The target is cytokinin riboside 5'-monophosphate phosphoribohydrolase from Pseudomonadota.

Target sequence: MRENATPTAWLTVYCASRLGKHEAYAEATRRLATLMLERNIGLVYGGSRIGLMGLIADTLIEGGGSVHGIMPTHLLNAEVNHPGLTTFEEVADMTERKRRMLALGDACLALPGGLGTLEELFEVWSWRQLDLHRKPIGLLNTAGYYDGLIGFMQHTVDVGLTRSEAAAHCLNAVEPEQLLPQLLPQCF

Starting binder sequence: MSESERKREQRARYRRMLKNRLKFLLEFLEYLKKRKAQLKRELRENKGDSEESRERRRELRAGIRRSAELIEDVIDMIKWALRQLAQ

Folding the sequences together gives this model.
């Protein structure tokens, strides 16, 4: 495993610590990681070794990719740490974890996930609306996972509670090969 | 490197990753089972009626639920990894 190549860019990934029931979620996660390896894109993520989080991290590590994990002290568990992480950062709480994850990545991507993933996604989306950062944001809509969210956000635009420009800050695509070049064009 | 060689290397790497994950998941499952049992024992032994005792019991019950949920999730991950390795 080679560990001395500096990534061209870093991608912050929000995703579940579960696999979900649809086989496509894990497959899309593997394909995303493979594409990141091919394009020398490092991972910034929540630091867990289980679920989709663990899968993307392990896939990158096995391929010699760069992985930076961020975990709050009170959630730290020696059984979940990756000994092969390029770097690991311990932070005081969930708020600092989210702040560091945004700060360290050049773009943000949400894989399929539940409440924690959605909470992280909406925070960076809302902050982008407020011009607190200008990083690209994307939803990997594997197997239509985010169809309902995308539809609801359009509804908020239609009824005048969300400006169309703000809703448009968050990109989406069904395939990693379609989404990632839009988030990190400098890597392609 | 040829396209065929690249695919074969990627498949071998993927299988190594799955085997390493399986080893970790089996160890983590054992840890979770022991942790759950420890929390259950501590809950049975907590019998006071002070606010501190009631707060501790709430914490123990939450920990037991979280451990049970994680055990289910880890078992699913083990099954998934085994299915992938069988291909």
């Amino acid at each position: 495993m080679r560990e001395n190549a500096t990534p061209t860019a870093w991608l912050t990934v929000y995703c579940a610590s579960r696999l979900g029931k649809h086989e496509a979620y894990a497959e899309a996660t593997r394909r995303l990681a493979t594409l990141m390896l091919e394009r020398n894109i490092g991972l910034v993520y929540g630091g867990s070794r289980i679920g989709l989080m663990g899968l993307i991290a392990d896939t990158l590590i096995e391929g010699g990719g760069s992985v930076h994990g961020i975990m709050p002290t009170h959630l730290l568990n020696a059984e979940v740490n990756h000994p092969g992480l390029t770097t690991f950062e311990e932070v005081a709480d969930m708020t600092e974890r989210k702040r560091r994850m945004l700060a360290l990545g050049d773009a943000c991507l949400a894989l399929p996930g539940g409440l924690g993933t959605l909470e992280e996604l909406f925070e960076v989306w809302s902050w982008r609306q407020l011009d607190l950062h200008r990083k690209p944001i994307g939803l990997l809509n594997t197997a239509g996972y985010y169809d309902g969210l995308i539809g609801f956000m359009q509804h908020t635009v239609d009824v005048g509670l969300t400006r169309s420009e703000a809703a448009a800050h968050c990109l989406n695509a069904v395939e990693p090969e379609q989404l990632l070049p839009q988030l990190l064009p400098q890597c392609f | 490197m040829s396209e065929s060689e690249r695919k074969r290397e990627q498949r071998a790497r993927y299988r190594r990753m799955l085997k390493n994950r399986l080893k970790f998941l089996l160890e983590f499952l054992e840890y979770l089972k022991k942790r759950k049992a420890q929390l259950k024992r501590e809950l049975r032994e907590n019998k006071g009626d002070s606010e501190e005792s009631r707060e501790r019991r709430r914490e123990l019950r939450a920990g037991i639920r979280r451990s049970a949920e994680l055990i289910e999730d880890v078992i699913d991950m083990i099954k998934w990894a085994l299915r992938q390795l069988a291909q």

No experiments stand behind these structures or binding outcomes; all are predictions.

The first candidate makes Gln10Tyr and Tyr31Thr in the binder's first helix. Gln10 only grazes target Thr34 and Glu38, while Tyr31 rests against target Glu79. Once both mutations are made, the predicted interaction is about the same as in the starting design, which remains the running best. Tyr10 settles against Thr34 and Thr31 has no lasting contact, so either both changes matter little or they cancel.

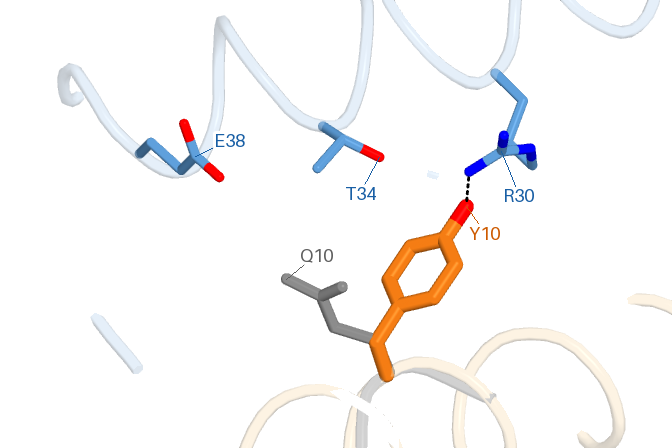
Gln10Tyr near target Arg30, Thr34 and Glu38, with the old side chain gray, the new one orange and target residues blue. Here and below, any dashes link polar atoms that lie close in one sampled model; the description keeps to bonds found in a majority of the models.

Next come Arg16Tyr and Met17Gln. Binder Arg16 forms a salt bridge with target Glu62, and Met17 lies across target Leu55, Asp58 and Glu62. Predicted affinity drops sharply relative to the running best. No reliable bound structure emerges, but losing both a charge pair and a greasy contact is a plausible cause.

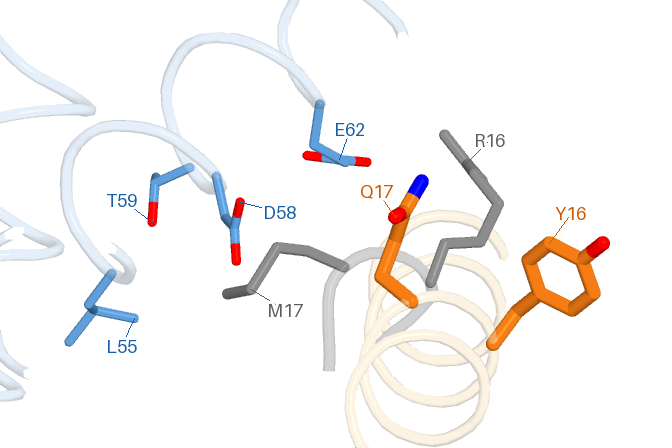
Arg16Tyr and Met17Gln with target Leu55, Asp58, Thr59 and Glu62.

Tyr14Thr and Tyr31His replace the binder rings that lean on target Arg30 and Glu79, respectively. This variant looks like neither a better nor a worse binder in the prediction. Thr14 hardly reaches Arg30 and His31 finds no stable partner, which suggests neither tyrosine is essential.

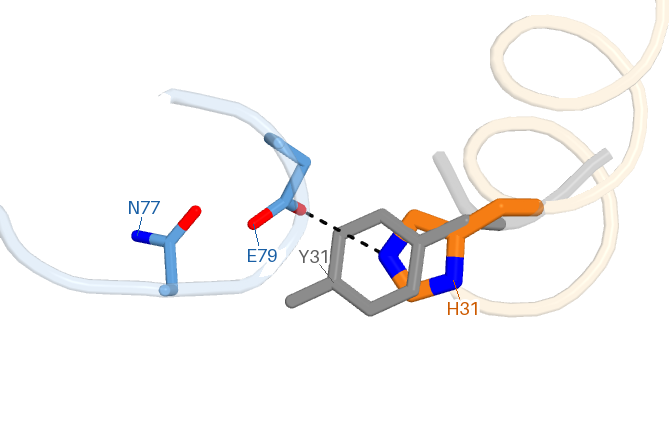
Tyr31His beside target Asn77 and Glu79.

Phe24Ala comes with Leu25Ile. Binder Phe24 sits against target Arg49 and Ile50, and Leu25 brushes Ile50. This form is predicted to grip the target less tightly. Ala24 only skims Arg49, Ile25 still just brushes Ile50, and binder Met77 loses target Gly51. A few contacts appearing elsewhere apparently don't compensate. The lost ring may be responsible, though its effect can't be separated from Leu25Ile.

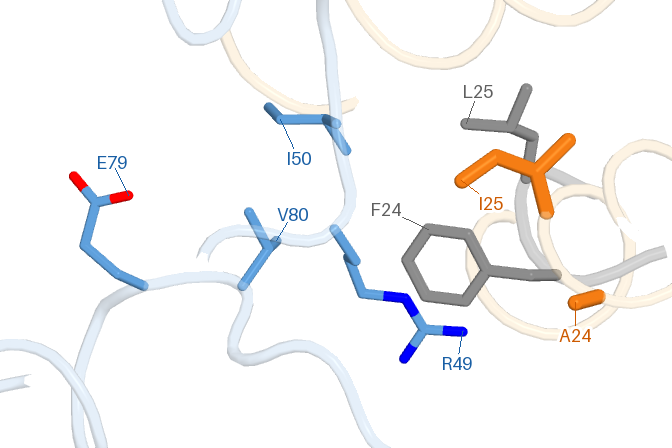
Phe24Ala and Leu25Ile with target Arg49, Ile50, Glu79 and Val80.

Another candidate combines Arg6Met, Tyr14Gln, Arg16Tyr and Phe24Trp. Binder Arg6 is marginally in touch with target Glu38, while the other three engage target Arg30, Glu62 and the Arg49/Ile50 pair, in that order. The modelled grip loosens greatly, and the binder has no dependable placement. Arg16Tyr has now appeared in two large losses, making the Glu62 salt bridge a suspect, though other mutations accompany it both times.

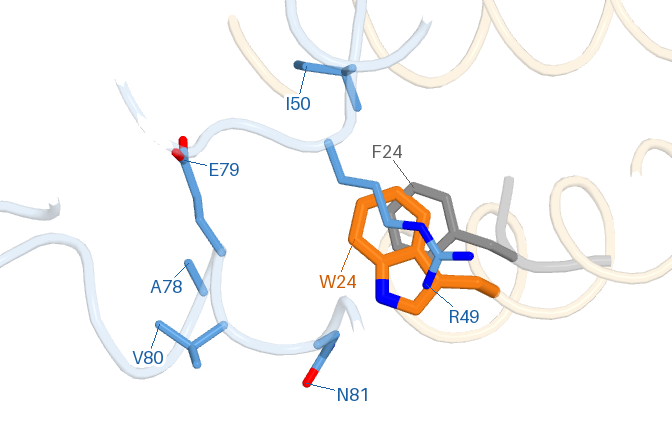
Phe24Trp among target Arg49, Ile50, Ala78, Glu79, Val80 and Asn81.

Arg21Leu and Arg83Glu change one arginine in each binder helix. Arg21 hydrogen-bonds to the target backbone at Arg49 and Gly54, lies against Gly54, Leu55 and Asp58, and forms a salt bridge with Asp58. Arg83 pairs with target Glu23. By prediction, this variant should bind far less tightly than the running best. Its bound position is unresolved, but leucine can't make Arg21's polar bonds, and Glu83 could repel Glu23.

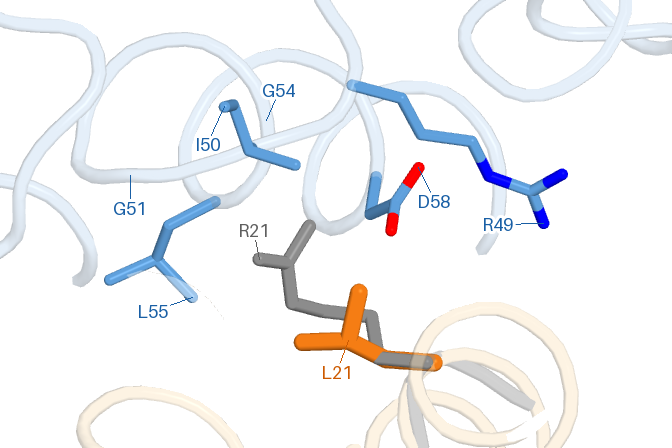
Arg21Leu overlaid on the earlier pose, near target Arg49, Gly54, Leu55 and Asp58.

Then come Phe28Tyr and Met77Asp. Binder Phe28 contacts target Ile50, Glu79 and Val80, and Met77 covers target Leu19, Ile50 and Gly51. With both in place, the predicted interaction is strengthened, and this becomes the running best. Tyr28 keeps Ile50 and Val80, although binder Phe24 lets go of Ile50. Asp77 still touches Leu19 and adds a hydrogen bond to the Gly51 backbone. A carboxylate suits an exposed backbone NH, which may explain the gain, but neither mutation is tested alone.

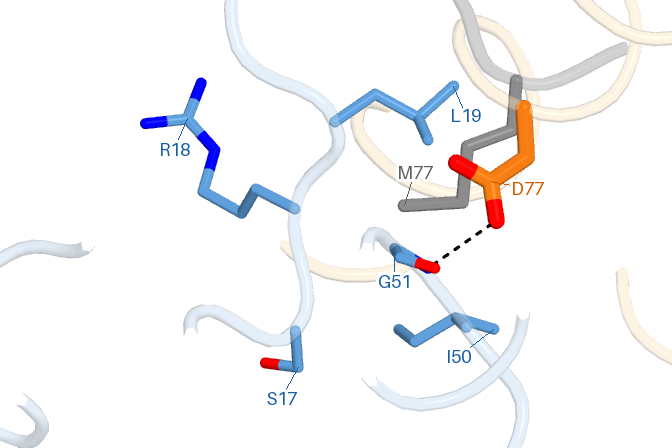
Met77Asp with target Ser17, Arg18, Leu19, Ile50 and Gly51.

On that background, Arg16Lys and Phe24Leu alter the binder's bridge to target Glu62 and the ring now resting on target Arg49 and Val80. Computed affinity is roughly maintained, and the running best stays. Lys16 keeps the salt bridge, and Leu24 hydrogen-bonds to Arg49 through its backbone. Either positive side chain seems to serve at 16, and 24 evidently needn't be aromatic.

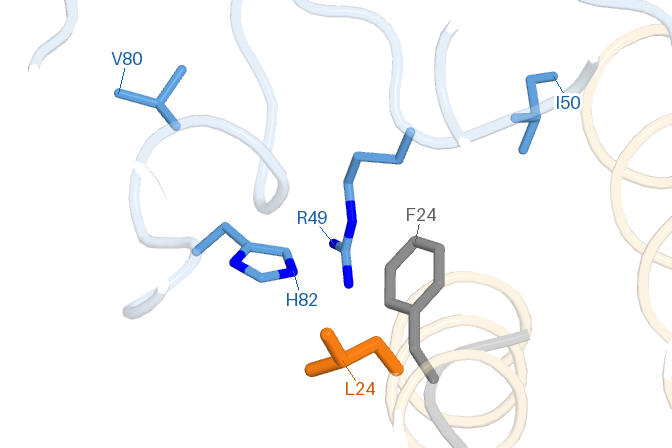
Phe24Leu near target Arg49, Ile50, Val80 and His82.

Arg11Glu and Phe24Tyr follow. Binder Arg11 has no consistent target partner, while Phe24 has Arg49 and Val80. In the model, the variant looks about as good a binder as the running best and isn't kept. Glu11 only grazes target Arg30 and Tyr24 stays on Arg49, so little changes at the interface.

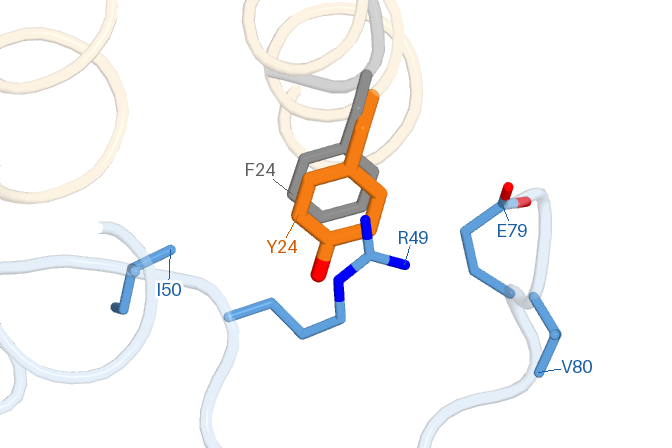
Phe24Tyr near target Arg49, Ile50, Glu79 and Val80.

The next set is Tyr14Leu, Tyr28Leu, Asp73His and Asp77Ser. The binder tyrosines touch target Arg30 and Ile50/Val80, Asp73 forms a salt bridge with target Arg18, and Asp77 holds target Leu19 and Gly51. This form is expected to grip much less tightly, and no trustworthy complex is obtained. Stripping both acids facing the target's Arg18 and Gly51 loops could be costly, though the lost rings may contribute.

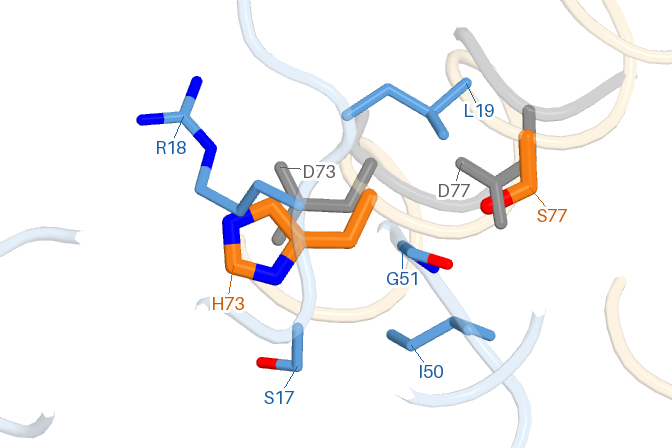
Asp73His and Asp77Ser superimposed on the earlier pose, near target Arg18, Leu19, Ile50 and Gly51.

Arg13Lys, Arg21Ile, Tyr28Arg and Leu70Asn arrive together. Binder Arg13 lies on target Glu62 and Gly63, Arg21 ties Asp58 to the target backbone at Arg49 and Gly54, Tyr28 covers target Ile50 and Val80, and Leu70 skims target Ile50 and Ala78. The predicted grip loosens drastically, with no clear binding mode. Arg21 is again a likely factor, but a charge in place of Tyr28 may also suit its greasy patch poorly.

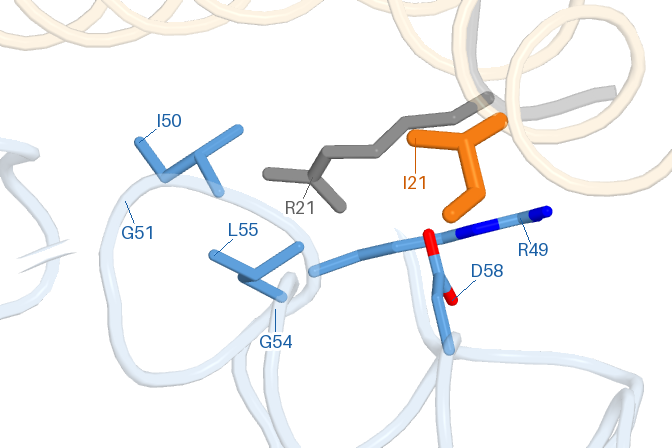
Arg21Ile placed on the earlier pose, near target Arg49, Gly54, Leu55 and Asp58.

Tyr14Trp is paired with Asn20Lys. Binder Tyr14 leans on target Arg30, and Asn20 scarcely reaches target Glu62. The prediction is that this variant should bind more tightly, so it becomes the running best. Trp14 keeps Arg30 and extends to target Leu55 and Thr59, while Lys20 adds a salt bridge to Glu62. Either the broader ring or the extra charge pair could account for the gain.

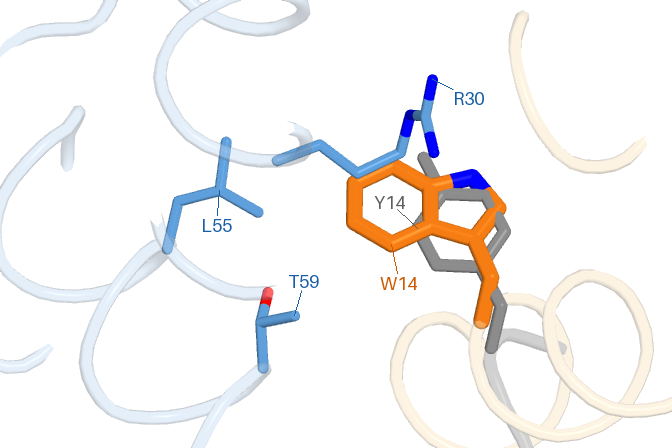
Tyr14Trp with target Arg30, Leu55 and Thr59.

Leu26Lys and Gln87Lys change two binder residues with no regular target contact. Once they are made, the modelled interaction is essentially preserved, and the running best stands. Neither lysine finds a partner, so added positive charge away from the interface seems to do little.

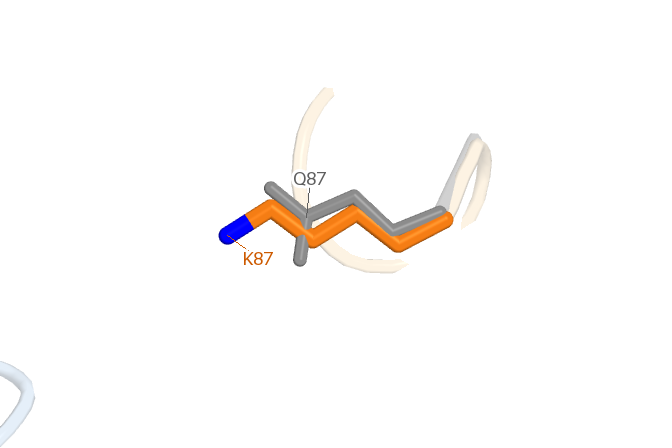
Gln87Lys, with no target residue close enough to draw.

Next are Gln10Glu, Arg11Glu, Phe24Asn and Val74Thr. Binder Gln10 grazes target Thr34 and Glu38, Arg11 has no partner, Phe24 rests on target Arg49, and Val74 brushes target Ile50. Predicted affinity increases, giving a new running best. Glu10 and Glu11 both form salt bridges with target Arg30, while Asn24 and Thr74 make only glancing contacts. At target Glu23, a hydrogen bond from binder Gln84 replaces the Arg83 bridge. The paired acids are the likeliest explanation, although Arg11Glu brought no gain earlier and may need its new neighbors.

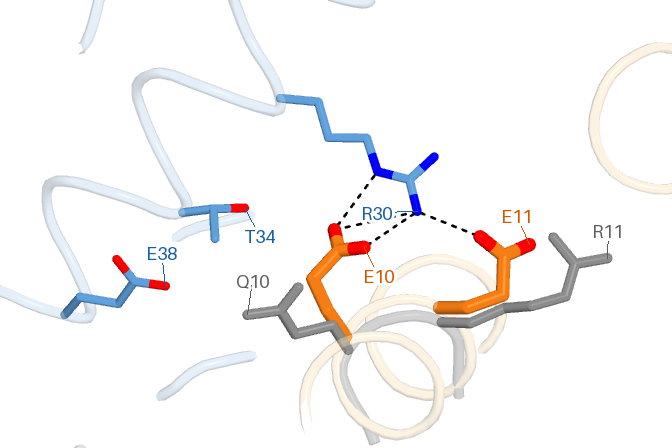
Gln10Glu and Arg11Glu with target Arg30, Thr34 and Glu38.

Glu10Gln, Glu11Asn, Arg21Trp and Tyr28Phe replace both binder acids at target Arg30, the arginine bridging target Asp58, and the tyrosine now on target Arg49, Ile50 and Glu79. In the prediction, this looks like a far worse binder than the running best. The binder shifts, and Gln10 and Asn11 hold nothing. Trp21 lies on target Leu19, Gly51 and Leu55 without arginine's polar bonds, and Phe28 touches Ile50 and Val80. Binder Trp14 leaves Arg30 and Leu55, while binder Arg13 approaches the like-charged Arg30. Losing several polar anchors at once probably drives the change.

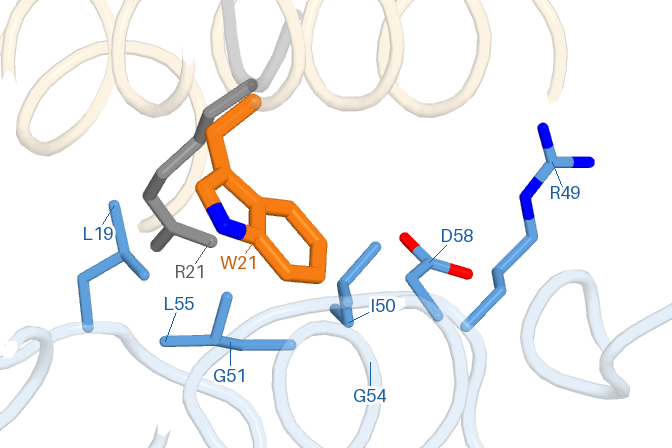
Arg21Trp with the old binder laid onto the new pose, near target Leu19, Gly51, Leu55 and Asp58.

The best design overall carries Gln10Glu, Arg11Glu, Tyr14Trp, Asn20Lys, Phe24Asn, Phe28Tyr, Val74Thr and Met77Asp. It has a confidently modelled interface and is predicted to bind far better than the start.

Final binder sequence: MSESERKREEEARWRRMLKKRLKNLLEYLEYLKKRKAQLKRELRENKGDSEESRERRRELRAGIRRSAELIEDTIDDIKWALRQLAQ

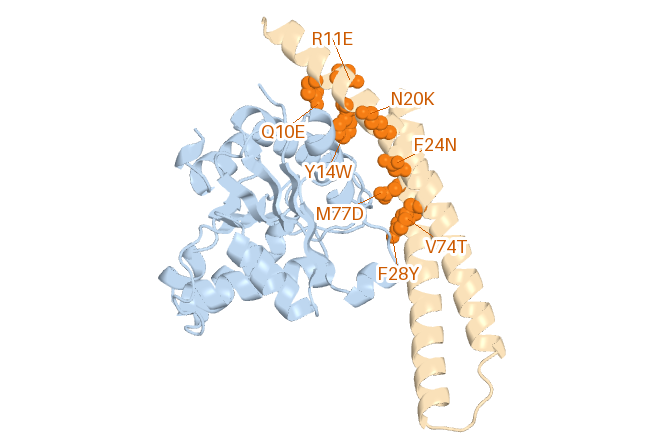
The final complex, with the target pale blue, the binder pale orange and side chains that differ from the start as orange spheres.

For this target, the predictions favor matched charges around a greasy center. On the binder's first helix, that means acids at 10 and 11 for target Arg30, positive side chains at 16 and 20 for target Glu62, and arginine at 21 for target Asp58 and the nearby backbone. Trp14 and Met17 cover target Leu55, and an aromatic at 28 covers target Ile50. On the second helix, they favor Asp73 for target Arg18 and Asp77 for the target's Gly51 backbone. Binder Trp80, never varied, lies on target Leu19, Ala26 and Leu55 and hydrogen-bonds to Glu23.

Binder position 31 looks tolerant, as does 24, although alanine there comes with a predicted loss. The changes to avoid are a hydrophobic residue at 21, tyrosine at 16, and removing both acids at 73 and 77. Each appears only in candidates with large predicted losses, though always alongside other mutations.